Designing a minibinder against the AbiEi antitoxin

A tyrosine stands out from a helix of our target, offering a ring to lean on and a hydroxyl for hydrogen bonds. The target is the bacterial transcriptional regulator AbiEi, a type IV antitoxin, and the binder has 63 residues. Every structure and mutational effect here is computed, not measured.

Target sequence: MSNSIVILLSSEKTIFSVSDLAILWKIKNNNYLKSKIYRLVQSGDLLRLHHGIFSVNMKYDKYELAGRLNNPSYISLETILRENNIIFQYSSEITSISRINKEYTAGGIKYKYYKIKDEVLYNSAGLEMKNNYTIASKERAFLDMIYLNKNYYFDNLDGLDWEGCFKLVEIYKNKSLVWRLKDYYKDYVGQK

Starting binder: QKKKKKSDEEEEEELNQKYQQYYQKYQQLRQQGYSPQDATSLFTEDQLLVLYLYWDDFYQELQ

Structure prediction before any mutation:
Amino acid sequence: MSNSIVILLSSEKTIFSVSDLAILWKIKNNNYLKSKIYRLVQSGDLLRLHHGIFSVNMKYDKYELAGRLNNPSYISLETILRENNIIFQYSSEITSISRINKEYTAGGIKYKYYKIKDEVLYNSAGLEMKNNYTIASKERAFLDMIYLNKNYYFDNLDGLDWEGCFKLVEIYKNKSLVWRLKDYYKDYVGQK
Amino acid sequence: QKKKKKSDEEEEEELNQKYQQYYQKYQQLRQQGYSPQDATSLFTEDQLLVLYLYWDDFYQELQ
């Protein structure tokens, strides 16, 4: 294992841009940096996952890659709902909220980005900022979903913090969403 | 039988020559009517890596 790779494995990142590599390897000469990256990819010591995005191996953090492919963004919707047992349908796809609708395939995984207005996208309420990506709480992901989809069916809402949802919904500044949230809550309580 | 280890300058020159060749091939495909996406589909992963490293606006070209 080369010293250059040991430096990457010792870092907190699993996903590296060209500029990340320059900083971590302390290389200022751009031509030397480019030839080094090329050699390491050719030898298999570095993997190219997408345009200017590299990892040391296939065990990279998929959420970290999601944040790198399209920024600003945060992981939300089906990915978070599934992780919290709110929906049951299996998928390997990673879903995020961003400024644009976009789709990428990298490392055999599809990364989907759904557009939301800036006032919501840039509001950190219900979001956890990790070092290398941002992820929605289950309440934020639920609200993003019903904001974008009027009639979405959820398999299990037992774990949802309804009081938290009613506080958080105000960031969307949307009366129709508030009424939709009330309808989901009414249906949930009626089924108890 | 292995060639002597190349100097950093020799490797850099070889990569720049590859870049010039691949850039020219890409432009020829574009002149023939290929979209950016269709043109890049005719390149190997190695060739795309060279374009990424050496063509500053390549990402923007594919948008």

That tyrosine is Tyr38, and the binder's first and third helices meet around it. Its third and fourth helices reach a target loop bearing His51, near the target's Arg48. Each step mutates the best design so far, and only improvements carry forward.

Q: The binder's Asp8, in helix 1, rests against target Tyr32. Should Asp8Glu be considered a gain-of-binding mutation?

A: No, it is predicted to be neutral. Glu8 finds no lasting partner, suggesting that this contact matters little.

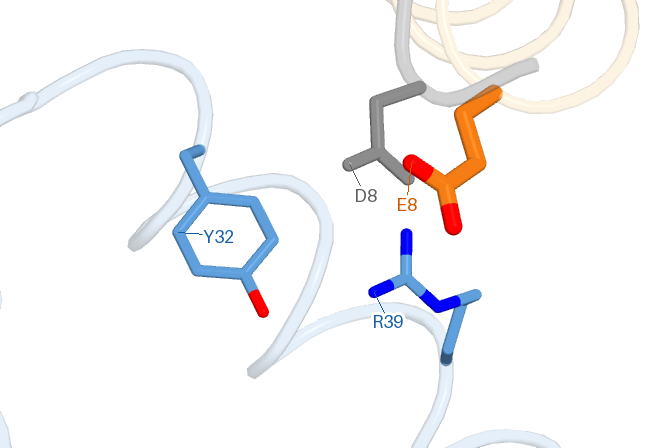
Asp8Glu near target Tyr32 and Arg39, with the old side chain gray, the new one orange and target residues blue. In every panel, a dashed line is a polar contact in that particular model; the description keeps to bonds found in a majority of the models.

Q: Leu62, in binder helix 4, lies against target His51. Briefly, Leu62Gly and binding?

A: No predicted effect. Glycine gives up the contact, so the leucine side chain seems dispensable.

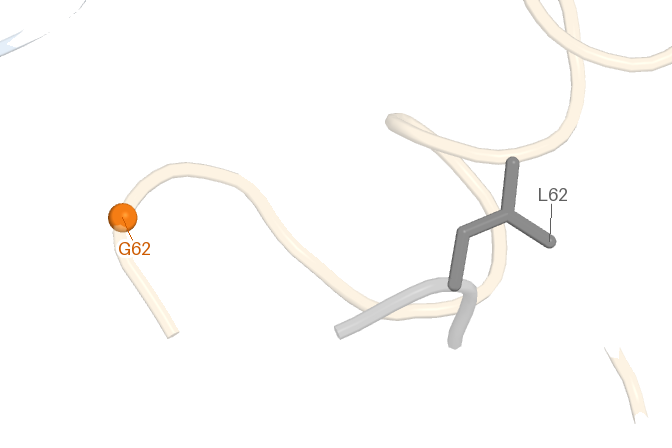
Leu62Gly, with the old binder laid onto the new pose.

Q: Tyr52, in binder helix 3, also leans on target His51. Would a Tyr52Glu variant lose its grip?

A: No, its modelled grip tightens, and we keep it. Glu52 still touches His51, while adding a salt bridge to target Arg48 and a hydrogen bond to the backbone of target Gly52. A carboxylate probably suits this positive, polar corner better than a ring does.

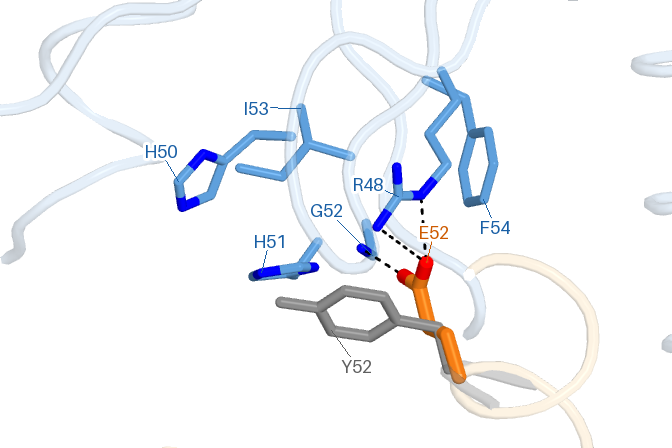
Tyr52Glu beside target Arg48, His51 and Gly52.

Q: Binder Leu53, in helix 3, nestles against target Lys34, Ile37 and Tyr38, its backbone hydrogen bonding to Lys34. Binder Phe58, in helix 4, touches target His51. Do Leu53Ser and Phe58Leu together gain binding?

A: No, they lose predicted binding. No reliable pose emerges to show new contacts. Serine may be too small and polar to replace leucine, but either mutation could be responsible.

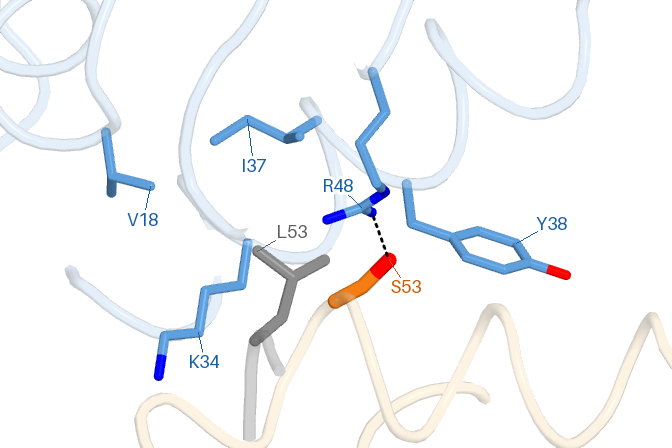
Leu53Ser with target Lys34, Ile37 and Tyr38.

Q: Binder Leu62 now only grazes target His51. What does Leu62Met do to binding?

A: Nothing appreciable in the prediction. Methionine makes no stable contact, which again suggests a tolerant position.

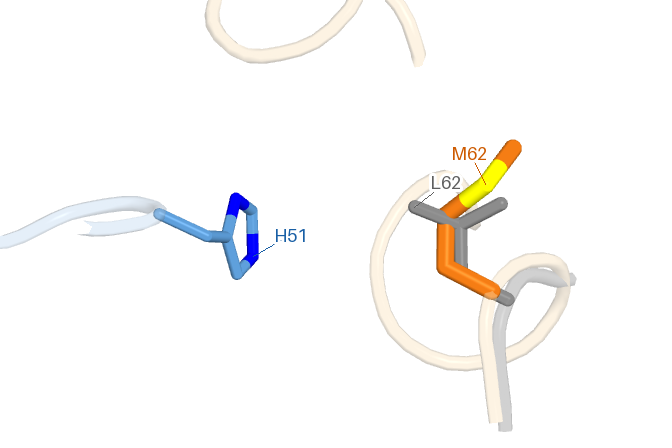
Leu62Met near target His51.

Q: Binder Asp8 touches target Tyr32, binder Asn16 in helix 1 has no partner, and binder Val50 in helix 3 meets target Tyr38. Would Asp8Pro, Asn16Glu and Val50Ile loosen the grip?

A: No, the computed grip stays about the same. Pro8 and Glu16 make no lasting contact, while Ile50, a similar branched hydrophobe, takes over valine's place against Tyr38.

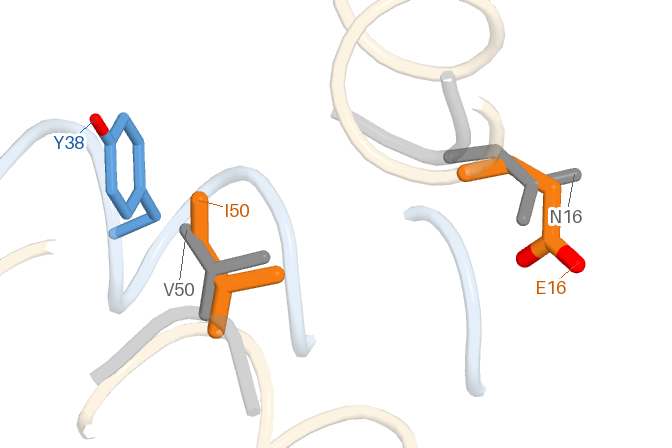
Val50Ile and Asn16Glu, with target Tyr38.

Q: Glu12, in binder helix 1, sits against target Asn31. Does Glu12Met count as a gain?

A: No, predicted binding is unchanged. Met12 reaches target Tyr32 as well as Asn31, while binder Leu49 loses touch with target Phe54. The two changes may offset each other.

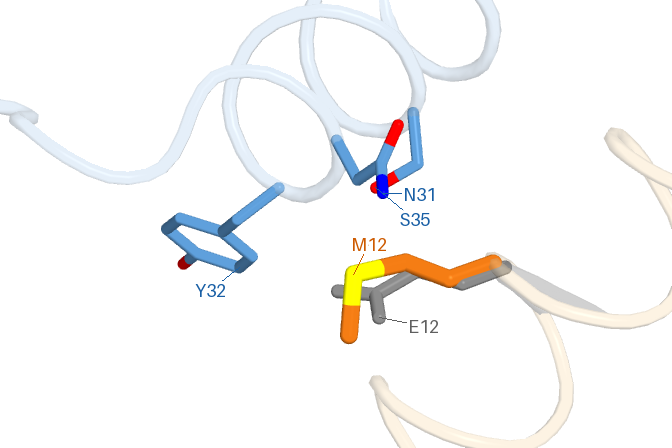
Glu12Met beside target Asn31, Tyr32 and Ser35.

Q: Binder Leu15, in helix 1, covers target Ser35 and Tyr38. Binder Leu53 also meets Tyr38, and binder Tyr59, in helix 4, meets target His51. Briefly, Leu15His, Leu53Ser and Tyr59Leu together?

A: They greatly impair predicted binding, leaving no trustworthy pose. Making both leucines polar plausibly strips the hydrophobic cover from Tyr38, though no single mutation is isolated.

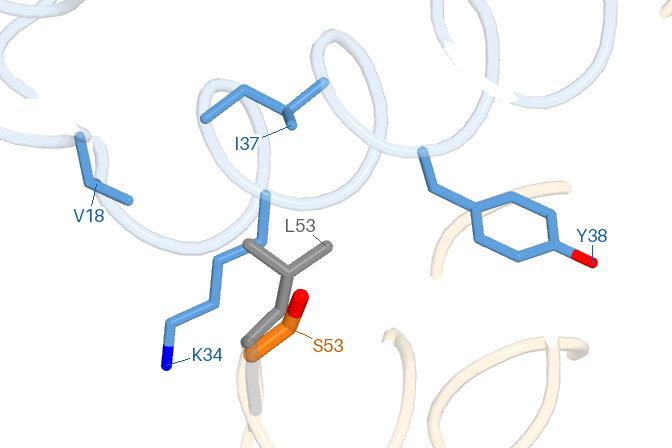
Leu53Ser laid onto the earlier pose, with target Lys34, Ile37 and Tyr38.

Q: In binder helix 3, Glu45 forms a salt bridge with target Arg48, and Leu53 lies against the Tyr38 helix. Would Glu45Tyr with Leu53Asp lose grip?

A: Yes, the modelled grip loosens sharply. The binder cannot be placed with confidence. Removing a charge pair and pushing a charge into a hydrophobic contact could both be costly.

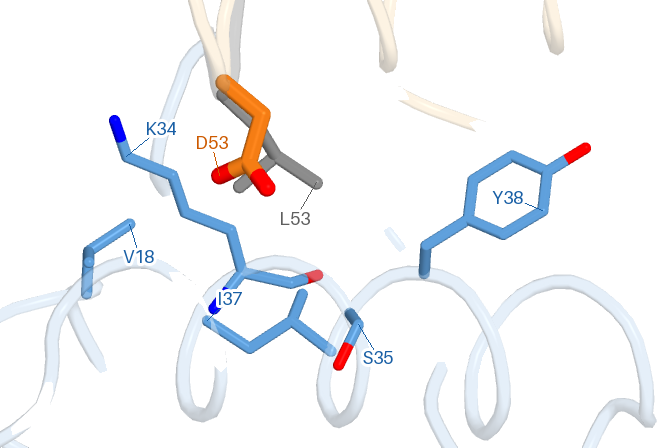
Leu53Asp laid onto the earlier pose, with target Lys34, Ile37 and Tyr38.

Q: Binder Asp46, in helix 3, hydrogen bonds to target Tyr38. The binder's Glu52 and Tyr59 engage the target's Arg48 and His51, respectively. Are Asp46Asn, Glu52Lys and Tyr59Met a gain-of-binding combination?

A: No, the predicted loss is large, and the pose is uncertain. Lysine would put a positive charge beside Arg48, a likely source of repulsion, but the other mutations may contribute.

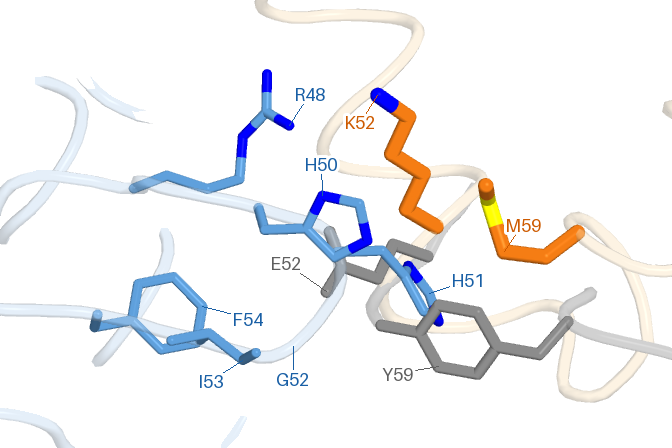
Glu52Lys and Tyr59Met with target Arg48, His51 and Gly52.

Q: The binder's Leu15 and Leu53 flank target Tyr38, and its Glu52 pairs with target Arg48. What do Leu15Gln, Glu52Trp and Leu53Tyr do to binding?

A: They severely impair it in the prediction, and no dependable contacts can be read. The acid is gone and the bulky rings may not fit, but we cannot apportion the blame.

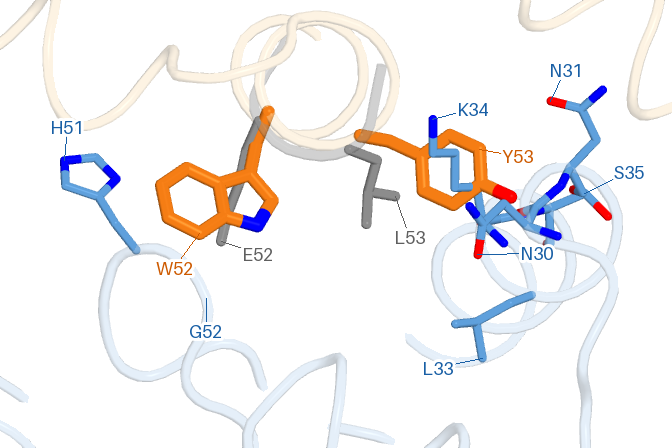
Glu52Trp and Leu53Tyr laid onto the earlier pose, with target Lys34, His51 and Gly52.

Q: Binder Leu48, in helix 3, has no regular partner, while binder Tyr59 leans on target His51. Would Leu48Gln with Tyr59Ile weaken the grip?

A: No, it is expected to tighten, and both carry forward. Gln48 brushes target Arg48 and His51, Ile59 keeps the His51 contact, and binder Asp8 leaves target Tyr32. These modest shifts do not clearly explain the gain.

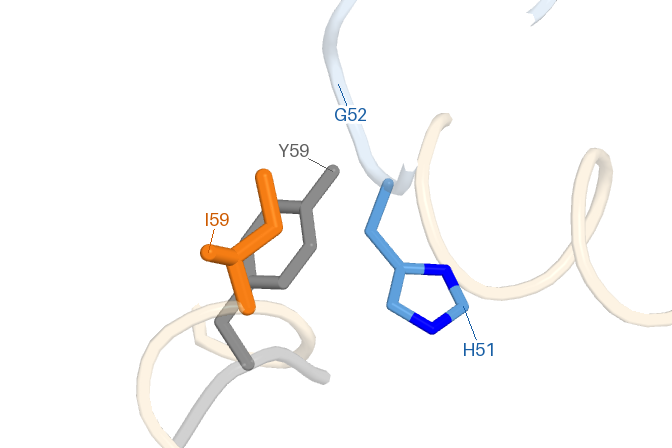
Tyr59Ile beside target His51 and Gly52.

Q: Binder Glu52 engages target Arg48, His51 and Gly52. Binder Tyr54, in helix 3, touches target Lys34, and binder Ile59 touches His51. Should Glu52Asp, Tyr54His and Ile59Val be considered a gain?

A: Yes, predicted binding rises, and we keep all three. Asp52 retains glutamate's contacts and adds a hydrogen bond to His51. His54 stays on Lys34, and Val59 meets both His51 and Gly52. Elsewhere, binder Gln48 hydrogen bonds to target Arg48 and the backbone of binder Gln63 to target Lys102, while binder Leu53 loses its backbone bond to Lys34. Shorter side chains may let the binder settle closer to the loop.

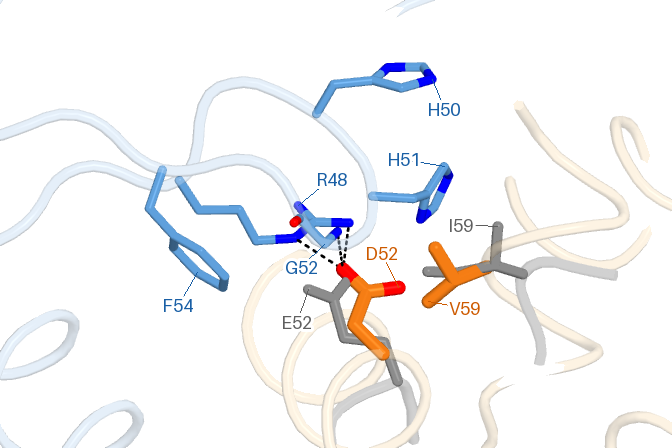
Glu52Asp and Ile59Val with target Arg48, His51 and Gly52.

Q: Binder Asp52 now bonds to target Arg48, His51 and Gly52. Briefly, Asp52Glu and binding?

A: It impairs predicted binding. Glutamate keeps the salt bridge and the Gly52 bond but loses the hydrogen bond to His51. The new bonds from binder Gln48 and Gln63 vanish too, as does binder Phe58's contact with His51. Since charge is unchanged, side-chain length is the likely cause.

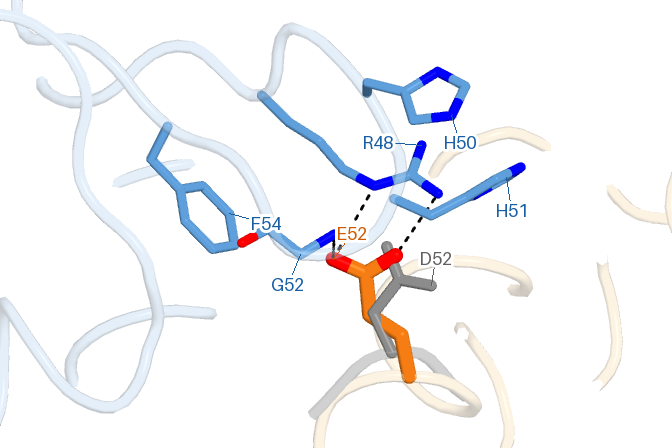
Asp52Glu with target Arg48, His51 and Gly52.

Q: Binder Leu15 covers target Ser35 and Tyr38, while binder Gln48 bonds to target Arg48 and touches His51. Would a variant with Leu15Ile and Gln48Lys lose grip?

A: Yes, its computed grip loosens greatly. Ile15 keeps the same partners, but Lys48 only skims Arg48 and His51. Trading a hydrogen bond for like-charge repulsion is a plausible cause, although isoleucine's different shape may also matter.

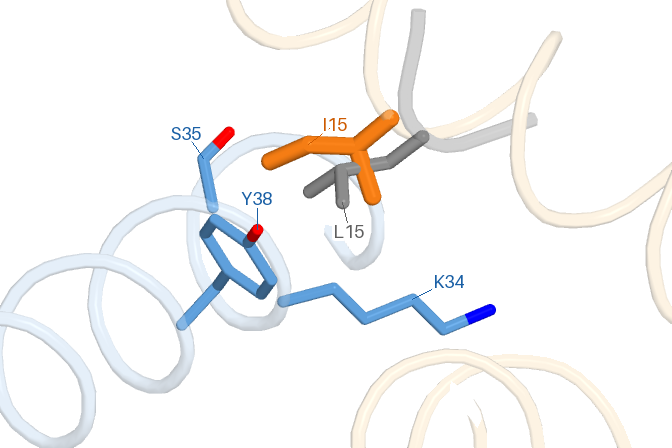
Leu15Ile beside target Lys34, Ser35 and Tyr38.

Q: Binder Asp8 now forms a salt bridge with target Arg39. Is Asp8Pro alone a gain-of-binding mutation?

A: No, it is modelled as neutral. Proline drops the bridge, which probably adds little at this edge of the interface.

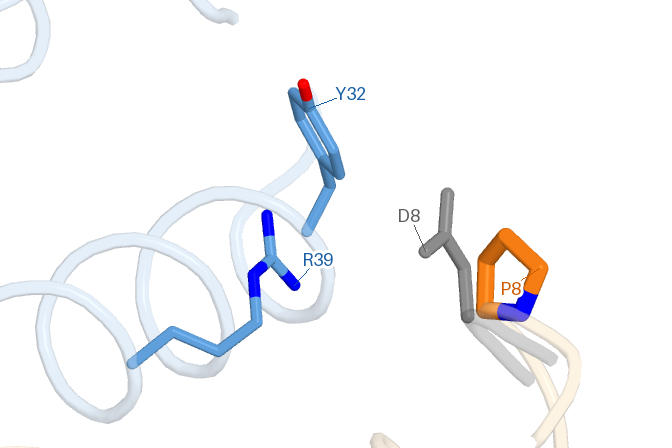
Asp8Pro near target Tyr32 and Arg39.

Q: Asp57, in binder helix 4, has no persistent contact with the target. Briefly, Asp57Ala and binding?

A: It improves predicted binding, and we keep it. Ala57 has no partner either, so contacts do not explain the result. Alanine favors helices and may steady this one.

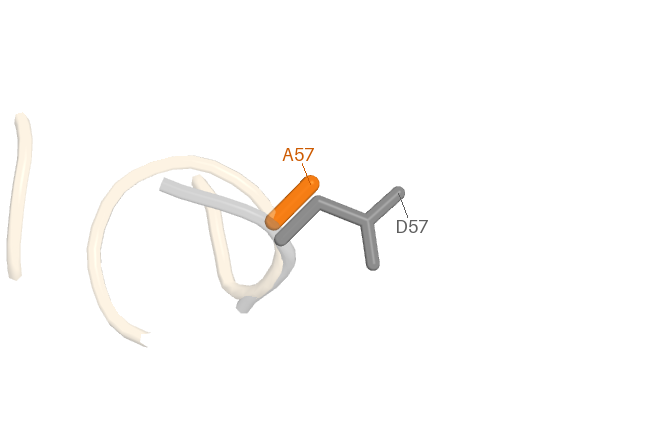
Asp57Ala, with no target residue close enough to be drawn.

The best design overall carries Leu48Gln, Tyr52Asp, Tyr54His, Asp57Ala and Tyr59Val, and is predicted to bind far better than the start, with a confidently modelled interface.

Final binder: QKKKKKSDEEEEEELNQKYQQYYQKYQQLRQQGYSPQDATSLFTEDQQLVLDLHWDAFVQELQ

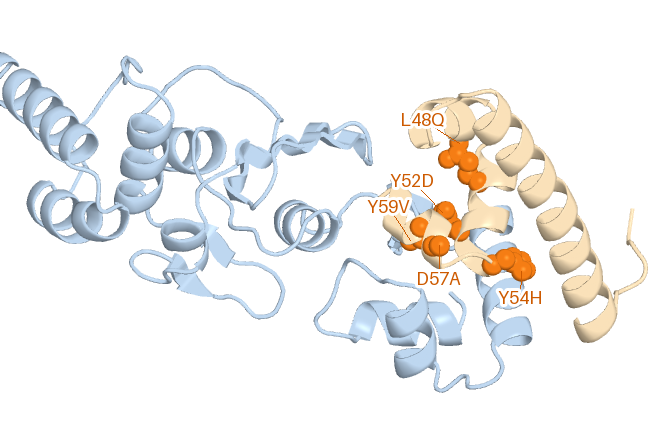
The final complex, with the target pale blue, the binder pale orange and side chains that differ from the start as orange spheres.

So what does this target want? Around its Tyr38, the predictions favor hydrophobic binder residues, Leu15, Leu49, Val50 and Leu53, edged by hydrogen bonds from binder Lys18 and Asp46. Leu49 and Lys18 are never varied, so their roles rest on the modelled structure alone.

At the target's Arg48 and His51 loop, the predictions favor an acid at binder position 52, with aspartate ahead of glutamate. The binder's Glu45, Gln48, Phe58 and Val59 accompany it, though none is tested alone, and alanine is preferred to aspartate at 57. Binder positions 8, 12 and 62 tolerate the replacements tried.

The predictions argue against lysine at binder positions 48 and 52, polar residues at 15, and polar or bulky replacements for Leu53, with the caution that each of these warnings comes from mutations made in combination.